Target, a PilZ domain-containing protein from Novosphingobium: MTTKSPQDIYELAAQEDRSAIRQRISIPAGFRASGTKGFQTAVRDLSLSGFSATAISRIPPRTMCWLTLPEMEALPARVIWWEDGLVGCAFEQLLNPTVLETVLARWRSQGSAPGN

Starting nanobody, numbered sequentially along the chain: EVQLVESGGGLVQPGGSLRLSCAASGRTSDIKSMAWFRQAPGQEREFVAGIDLVYGSTLYADSVRGRFTNSRDNSKNTLYLQMNSLRAEDTAVYYCAAGQYPIMTYRIPTSQFDYWGQGTLVTVSS

Predicted structure:
Amino acid sequence: MTTKSPQDIYELAAQEDRSAIRQRISIPAGFRASGTKGFQTAVRDLSLSGFSATAISRIPPRTMCWLTLPEMEALPARVIWWEDGLVGCAFEQLLNPTVLETVLARWRSQGSAPGN
Amino acid sequence: EVQLVESGGGLVQPGGSLRLSCAASGRTSDIKSMAWFRQAPGQEREFVAGIDLVYGSTLYADSVRGRFTNSRDNSKNTLYLQMNSLRAEDTAVYYCAAGQYPIMTYRIPTSQFDYWGQGTLVTVSS
């Protein structure tokens, strides 16, 4: 299989890497909500369908936003929730699974507890 | 706009089983995720199990993994929670929740969900 459906890749990533990724992930990124100048932040959670990132100030749900991961073009998304200094967003289109794999591999810490 | 009604709660002995139902009505075509939360006395509402209606994935809290199963009927309007091997720690009011966005992250806060039921009590006691 040289290609897999986005749904298949999403299911696999969600099942195998969720807790390990959550403990280790901190990806520097640009974040901009519509109508603002944006800011640099850290992505704490990243999947094919969305992300969460540090955002000290509340950002209203349904706000259009853009995430710029290192060395990538801005990705359009929409704010879903804000809670406890985090903003959660859904991408307007699923990420390319190869892009997601590459980003996670680059930023995964060797010091996290993979067996935990 | 969307109404959620939980049912199936009750008193059960440790090791027993219950099946909770959540019937959704109203403008249900915009619902993209559904979940069960629970709240024990003196505790915060905590995530139990969720389903992403766009991508079909299910998620479970570690405390219930392997014992609880989310499912839907052939209709998207009813969510079930099959609870097996029940323990005293599972005693809580169980709430059904629904949201207009898919589940995108491993953190699943209550603010993800727009609509909430009134809850159904599950008591696990001898």

All structures and binding effects described here were predicted, and none was measured.

## Mutant 1: Pro109

Leucine in place of the binder's Pro109 was predicted to be damaging, so the starting design remained the incumbent. This CDR3 proline had rested against target Trp81. The mutant could not be placed reliably on the target, which left the cause unclear.

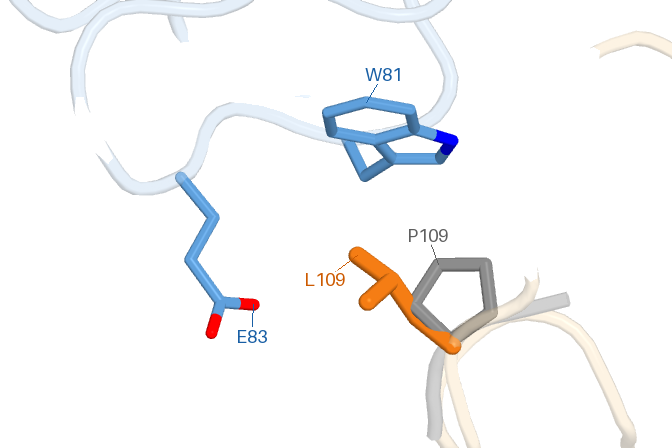
Leucine (orange) in place of Pro109 (gray), with target Trp81 and Glu83 (blue). These views use one predicted model apiece and draw its polar contacts as dashes; the text follows the consensus of the predictions, so the two can differ.

## Mutant 2: Ile103 and Tyr106

Leucine in place of Ile103 and phenylalanine in place of Tyr106, both in CDR3, were predicted to be tolerated but were not kept. The binder shifted, and its Leu103 made backbone hydrogen bonds to target Arg18 and Ser49. Phe106 lay against target Arg18 and Asp45 instead of Arg22, keeping the backbone bond to Asp45. Tyrosine's hydroxyl seemed dispensable in this combination.

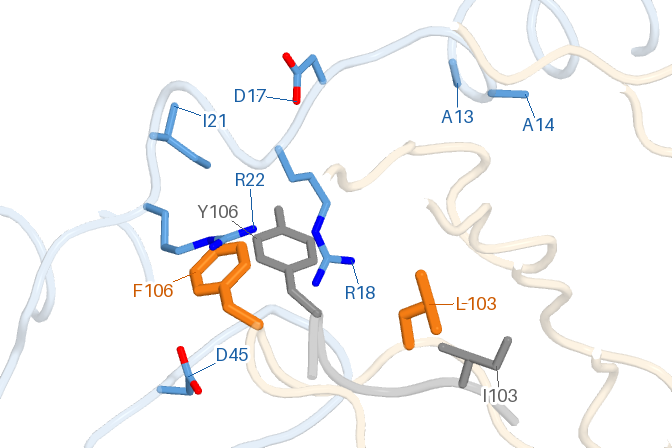
Leucine in place of Ile103 and phenylalanine in place of Tyr106, with target Arg18, Arg22 and Asp45.

## Mutant 3: Tyr101

With aspartate in place of Tyr101 in CDR3, predicted affinity was essentially unchanged, and the incumbent stayed. Tyrosine had leaned on target Arg78 and Ile80. In a shifted pose, aspartate still touched Ile80 and formed salt bridges with target Arg62 and Arg78. Charge pairing may merely have repaid the cost of losing the ring and desolvating a carboxylate.

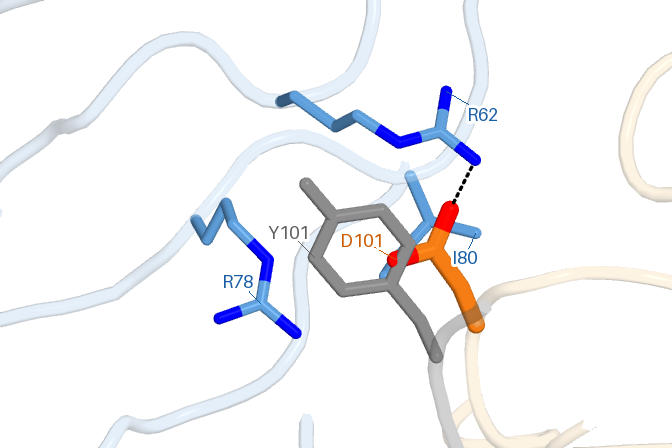
Aspartate in place of Tyr101, with target Arg62, Arg78 and Ile80.

## Mutant 4: Tyr55 and Leu59

With leucine in place of Tyr55 and asparagine in place of Leu59, both in CDR2, the modelled interface improved greatly. This mutant became the incumbent.

Tyrosine had contacted target Tyr10, Ser49 and Leu94, whereas leucine made a hydrophobic contact with target Leu48. Asn59 met target Ser19, where its predecessor had lacked a steady partner. The binder moved, bringing its Pro102 against target Ser49 and its Thr105 against target Ser52. The smaller residue at 55 may have allowed better seating, but this mutant could not separate the two swaps.

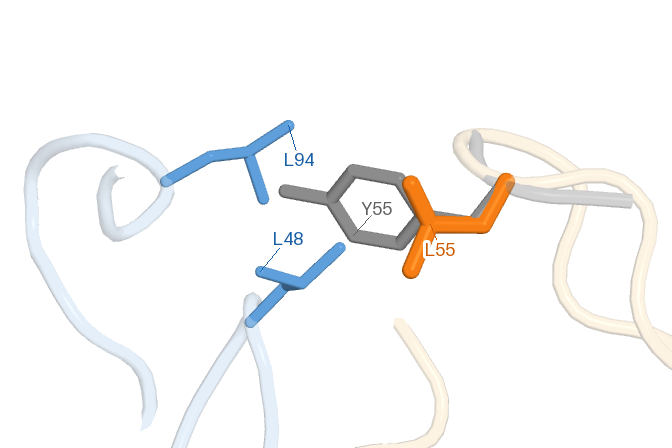
Leucine in place of Tyr55, with target Leu48 and Leu94 and the old binder overlaid on the new pose.

## Mutant 5: Met104

Leucine in place of Met104 in CDR3 was expected to reduce affinity and was dropped. Methionine had nestled among target Ser49, Gly50, Ile80, Cys89 and Ala90. Leucine preserved the backbone hydrogen bond to target Ser47 but lost Ser49 and Gly50, and binder Ile103 lost its backbone bond to Ser49. A shorter, branched side chain probably filled this site less well.

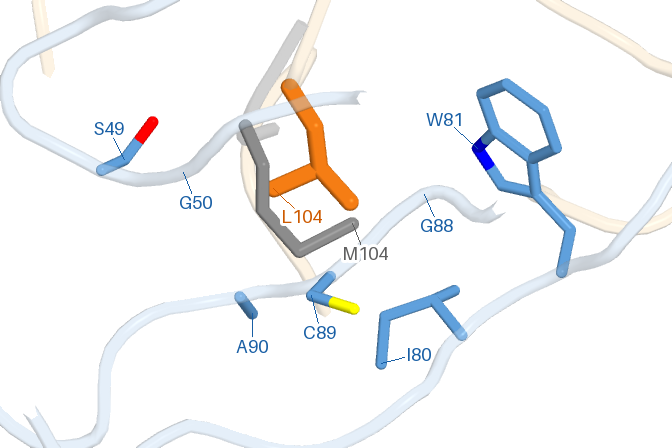
Leucine in place of Met104, with target Ser49, Gly50, Ile80, Cys89 and Ala90.

## Mutant 6: Pro102

With leucine in place of Pro102 in CDR3, predicted affinity decreased sharply, and the incumbent stood. Leucine kept proline's contact with target Ser49 and reached target Leu94, but binder Met104 lost target Ala90. Proline's compact, rigid ring may have held the loop in a shape that seated the methionine.

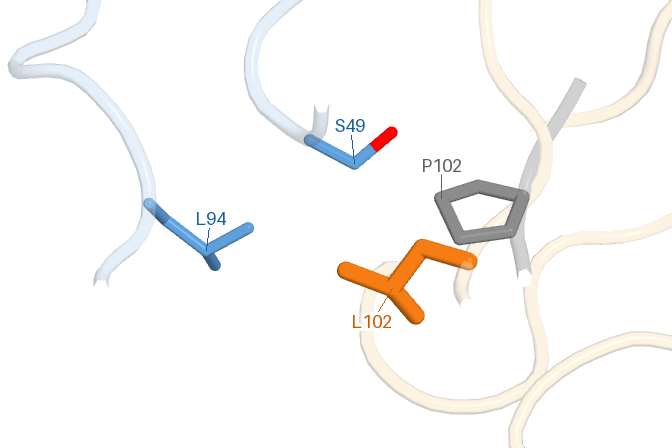
Leucine in place of Pro102, with target Ser49 and Leu94.

## Mutant 7: Thr105

Valine in place of Thr105 in CDR3 was predicted to be severely damaging and was discarded. Threonine had fitted against target Asp45, Phe51 and Ser52, while the mutant had no dependable binding geometry. Valine is similar in size but has a methyl for the hydroxyl, suggesting that polarity mattered here.

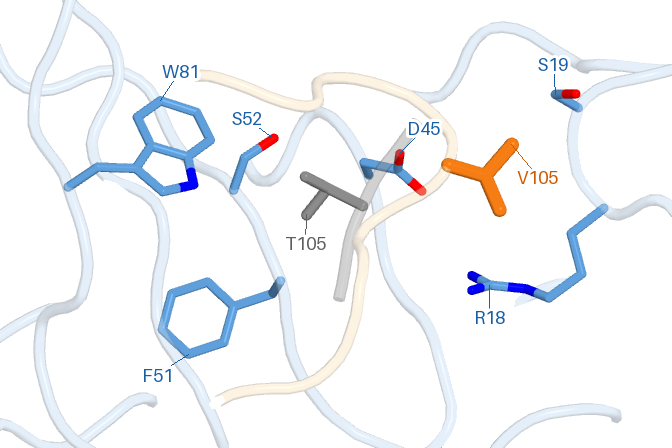
Valine in place of Thr105, overlaid on the earlier pose, with target Asp45, Phe51 and Ser52.

## Mutant 8: Tyr106

Asparagine in place of Tyr106 was predicted to be advantageous and joined the incumbent. Like tyrosine, it touched target Ser19 and Arg22 and made a backbone hydrogen bond to target Asp45, so the ring appeared unnecessary. Binder Ser57 gained a hydrogen bond to target Arg18, but the contacts at 106 itself did not explain the gain.

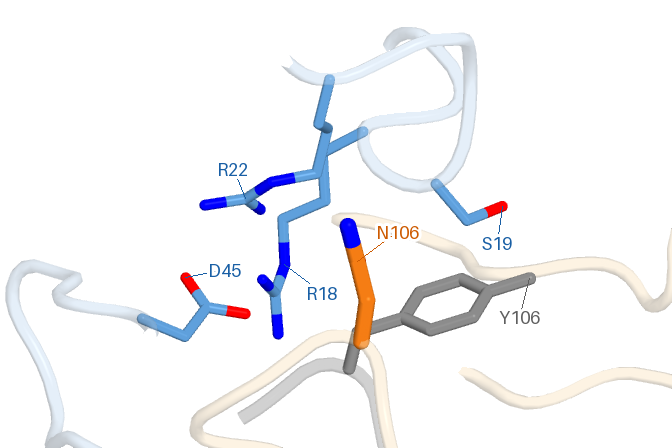
Asparagine in place of Tyr106, with target Arg18, Ser19, Arg22 and Asp45.

## Mutant 9: Met104 and Gln112

With leucine in place of Met104 and tyrosine in place of Gln112, the modelled interface deteriorated badly, and neither CDR3 swap was kept. Methionine had been extensively packed, while glutamine had only grazed target Ile80 and Trp81. No reliable pose emerged. Leucine alone had already been unfavorable, so tyrosine's share was uncertain.

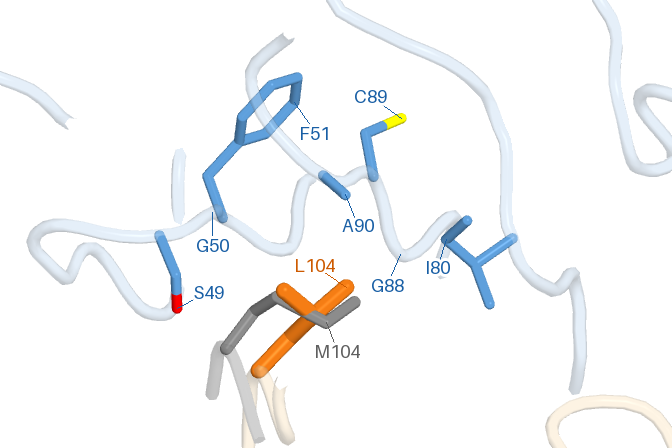
Leucine in place of Met104, with target Gly50, Ile80, Gly88 and Cys89.

## Mutant 10: Pro102

Tyrosine in place of Pro102 was expected to reduce affinity greatly and was rejected. Like leucine, it added target Leu94 to the Ser49 contact. Meanwhile binder Tyr101, Met104 and Asn106 parted from target Arg62, Gly88 and Ser19, respectively. Both replacements thus disturbed their neighbors, supporting a structural role for proline.

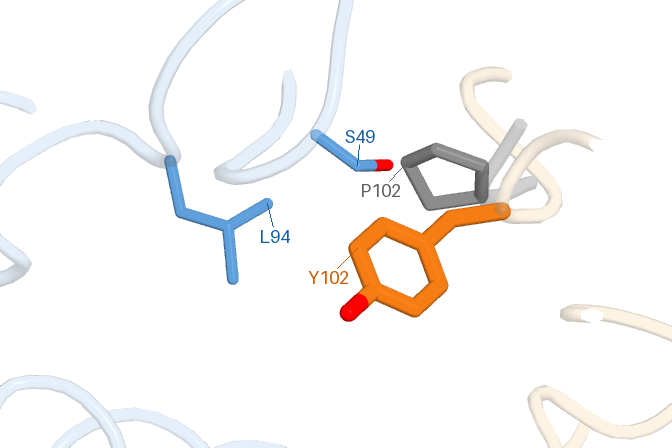
Tyrosine in place of Pro102, with target Ser49 and Leu94.

## Mutant 11: Gly56 and Pro109

Arginine in place of Gly56 in CDR2, together with phenylalanine in place of Pro109, left predicted affinity about level. Neither was kept. Arginine, like glycine, only skimmed the target, and phenylalanine preserved proline's contacts with target Trp81 and Glu83. Changes elsewhere may have cancelled: binder Arg107 gained target Asp45, for example, while binder Met104 lost target Ser49. Proline therefore seemed replaceable at 109, at least in this combination.

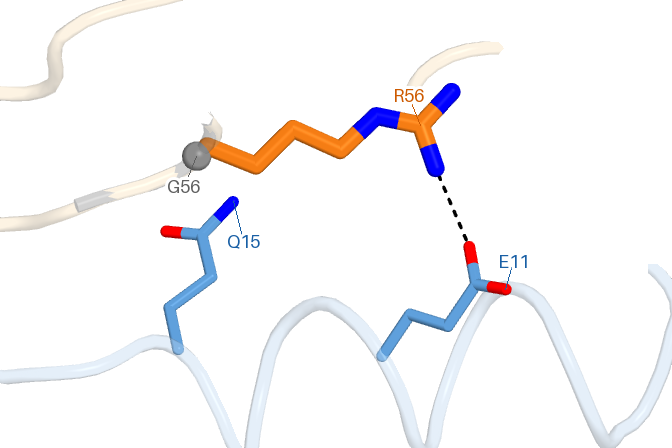
Arginine in place of Gly56, with target Glu11 and Gln15.

## Mutant 12: Leu55

Tyrosine in place of Leu55 was predicted to be damaging, so leucine stayed. The restored ring traded target Leu48 for Ser49 and Leu94, and binder Ile103 lost a backbone hydrogen bond to target Arg18. Because the binder retained Asn59, this reversal indicated that Leu55 contributed in its own right.

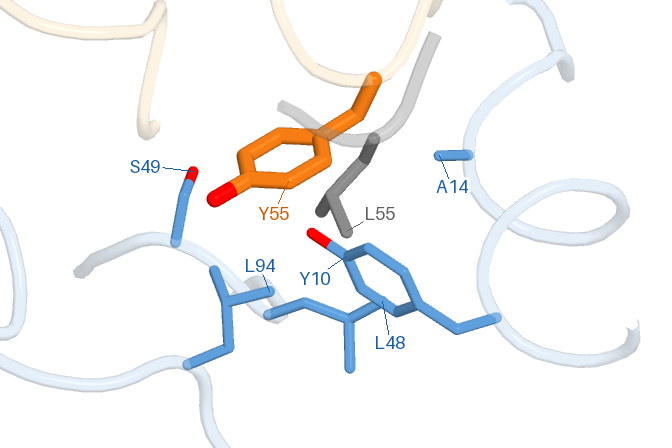
Tyrosine in place of Leu55, with target Leu48, Ser49 and Leu94.

## Mutant 13: Thr105

With histidine in place of Thr105, predicted affinity decreased steeply, and the incumbent held. Histidine gave up target Asp45 but hydrogen-bonded to target Trp81 and the backbone of Phe51 and Cys89. Elsewhere, binder Tyr101 lost target Arg62 and Arg78, and binder Ser57 lost its bond to target Arg18. Accommodating the larger ring apparently cost more than its new bonds returned.

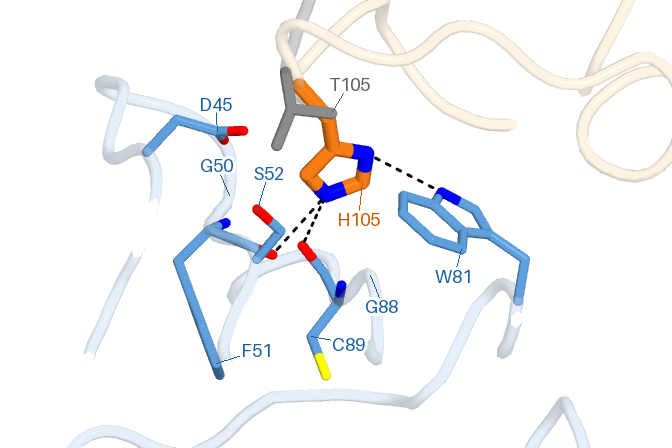
Histidine in place of Thr105, with target Asp45, Phe51, Trp81 and Cys89.

## Mutant 14: Gly56

Phenylalanine in place of Gly56 was predicted to be tolerated but was not adopted. Glycine had brushed target Ala14 and Gln15, and the ring scarcely reached target Glu16. As with arginine, the added bulk seemed to find little to engage.

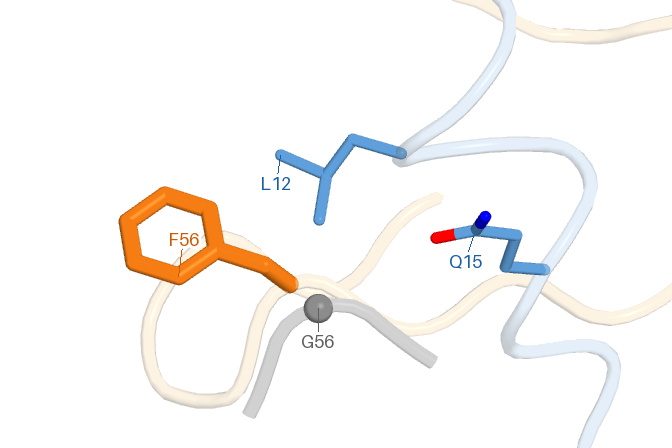
Phenylalanine in place of Gly56, with target Leu12 and Gln15.

## Mutant 15: Asp52

Asparagine in place of Asp52 in CDR2 was expected to enhance affinity, making this mutant the incumbent. A marginal contact with target Ser49 became a hydrogen bond, and binder Gln112 now packed against and hydrogen-bonded to target Trp81. Binder Ser57 and Ile103 lost their bonds to target Arg18, and Ile103 also its bond to Ser49. A neutral amide, able to donate as well as accept hydrogen bonds, may have suited this spot better than a carboxylate.

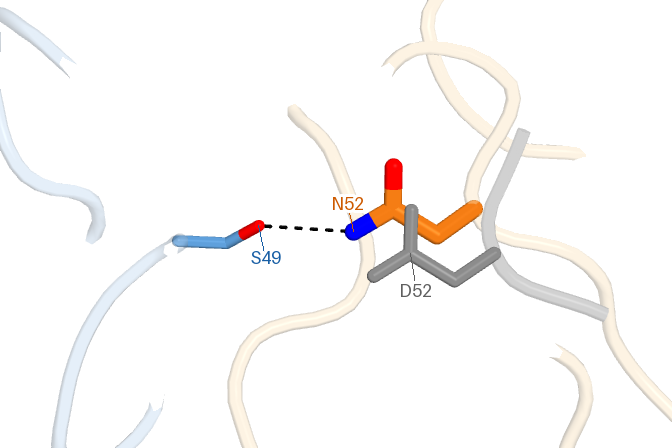
Asparagine in place of Asp52, with target Ser49.

## Mutant 16: Leu55

With tryptophan in place of Leu55, the modelled interface deteriorated severely, and the swap was rejected. The indole left target Leu48 for Tyr10, Ala13, Ser49 and Leu94. As the pose shifted, binder Asn52 lost its bond to Ser49, binder Val54 left Leu94, and binder Thr58 lost its backbone pairing with target Glu16. Aromatic bulk probably pushed CDR2 out of position.

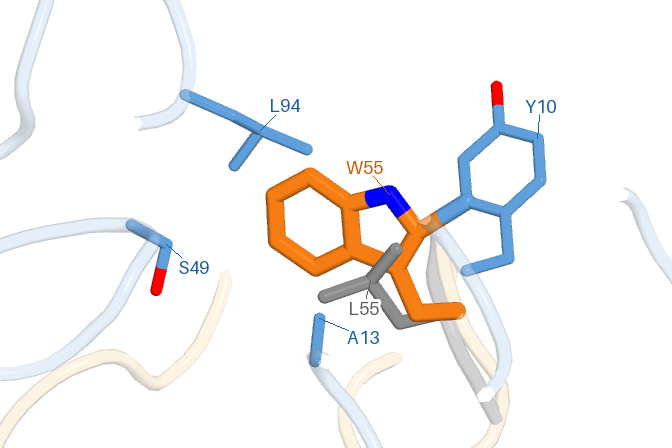
Tryptophan in place of Leu55, with target Tyr10, Ala13, Ser49 and Leu94 and the old binder overlaid on the new pose.

## What the predictions favored

The best design was mutant 15, which carried Asn52, Leu55, Asn59 and Asn106. Its interface was modelled with confidence, and its predicted affinity was far above that of the start.

Final nanobody: EVQLVESGGGLVQPGGSLRLSCAASGRTSDIKSMAWFRQAPGQEREFVAGINLVLGSTNYADSVRGRFTNSRDNSKNTLYLQMNSLRAEDTAVYYCAAGQYPIMTNRIPTSQFDYWGQGTLVTVSS

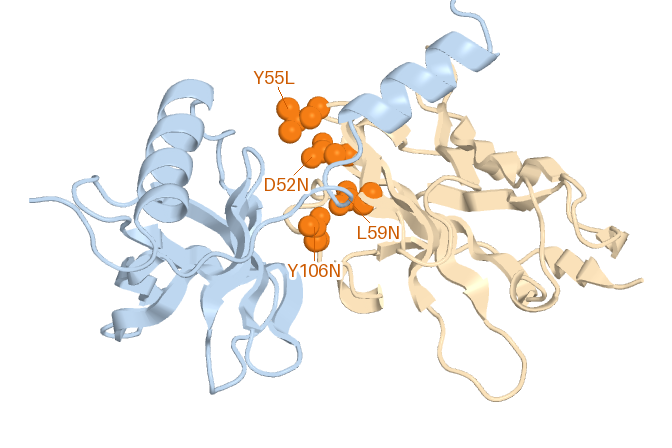
The final complex, with the target pale blue, the binder pale orange and the changed side chains as orange spheres.

In CDR3, the predictions favored rigid proline at 102, flexible methionine at 104 against target Gly50, Ile80 and Cys89, and small, polar threonine at 105. Asparagine was preferred at 106, with the backbone bond to target Asp45 intact. In CDR2, they favored a neutral amide at 52 for target Ser49 and aliphatic leucine at 55 for target Leu48. Asn59 was never tested alone.

Around this core, binder Thr58, Tyr60 and Arg65 engaged the target stretch from Glu16 to Ala20. Binder Pro109 and Gln112 met target Trp81, while binder Arg107 and Asp114 formed salt bridges with target Asp84 and Arg62, respectively. Binder positions 56 and 101 accepted the swaps tried without benefit.

The predictions argued against aromatic rings at 55, larger residues at 102, leucine at 104 or 109, and nonpolar or bulky replacements at 105. Extra contacts at one position were a poor trade when neighboring residues lost theirs to make room.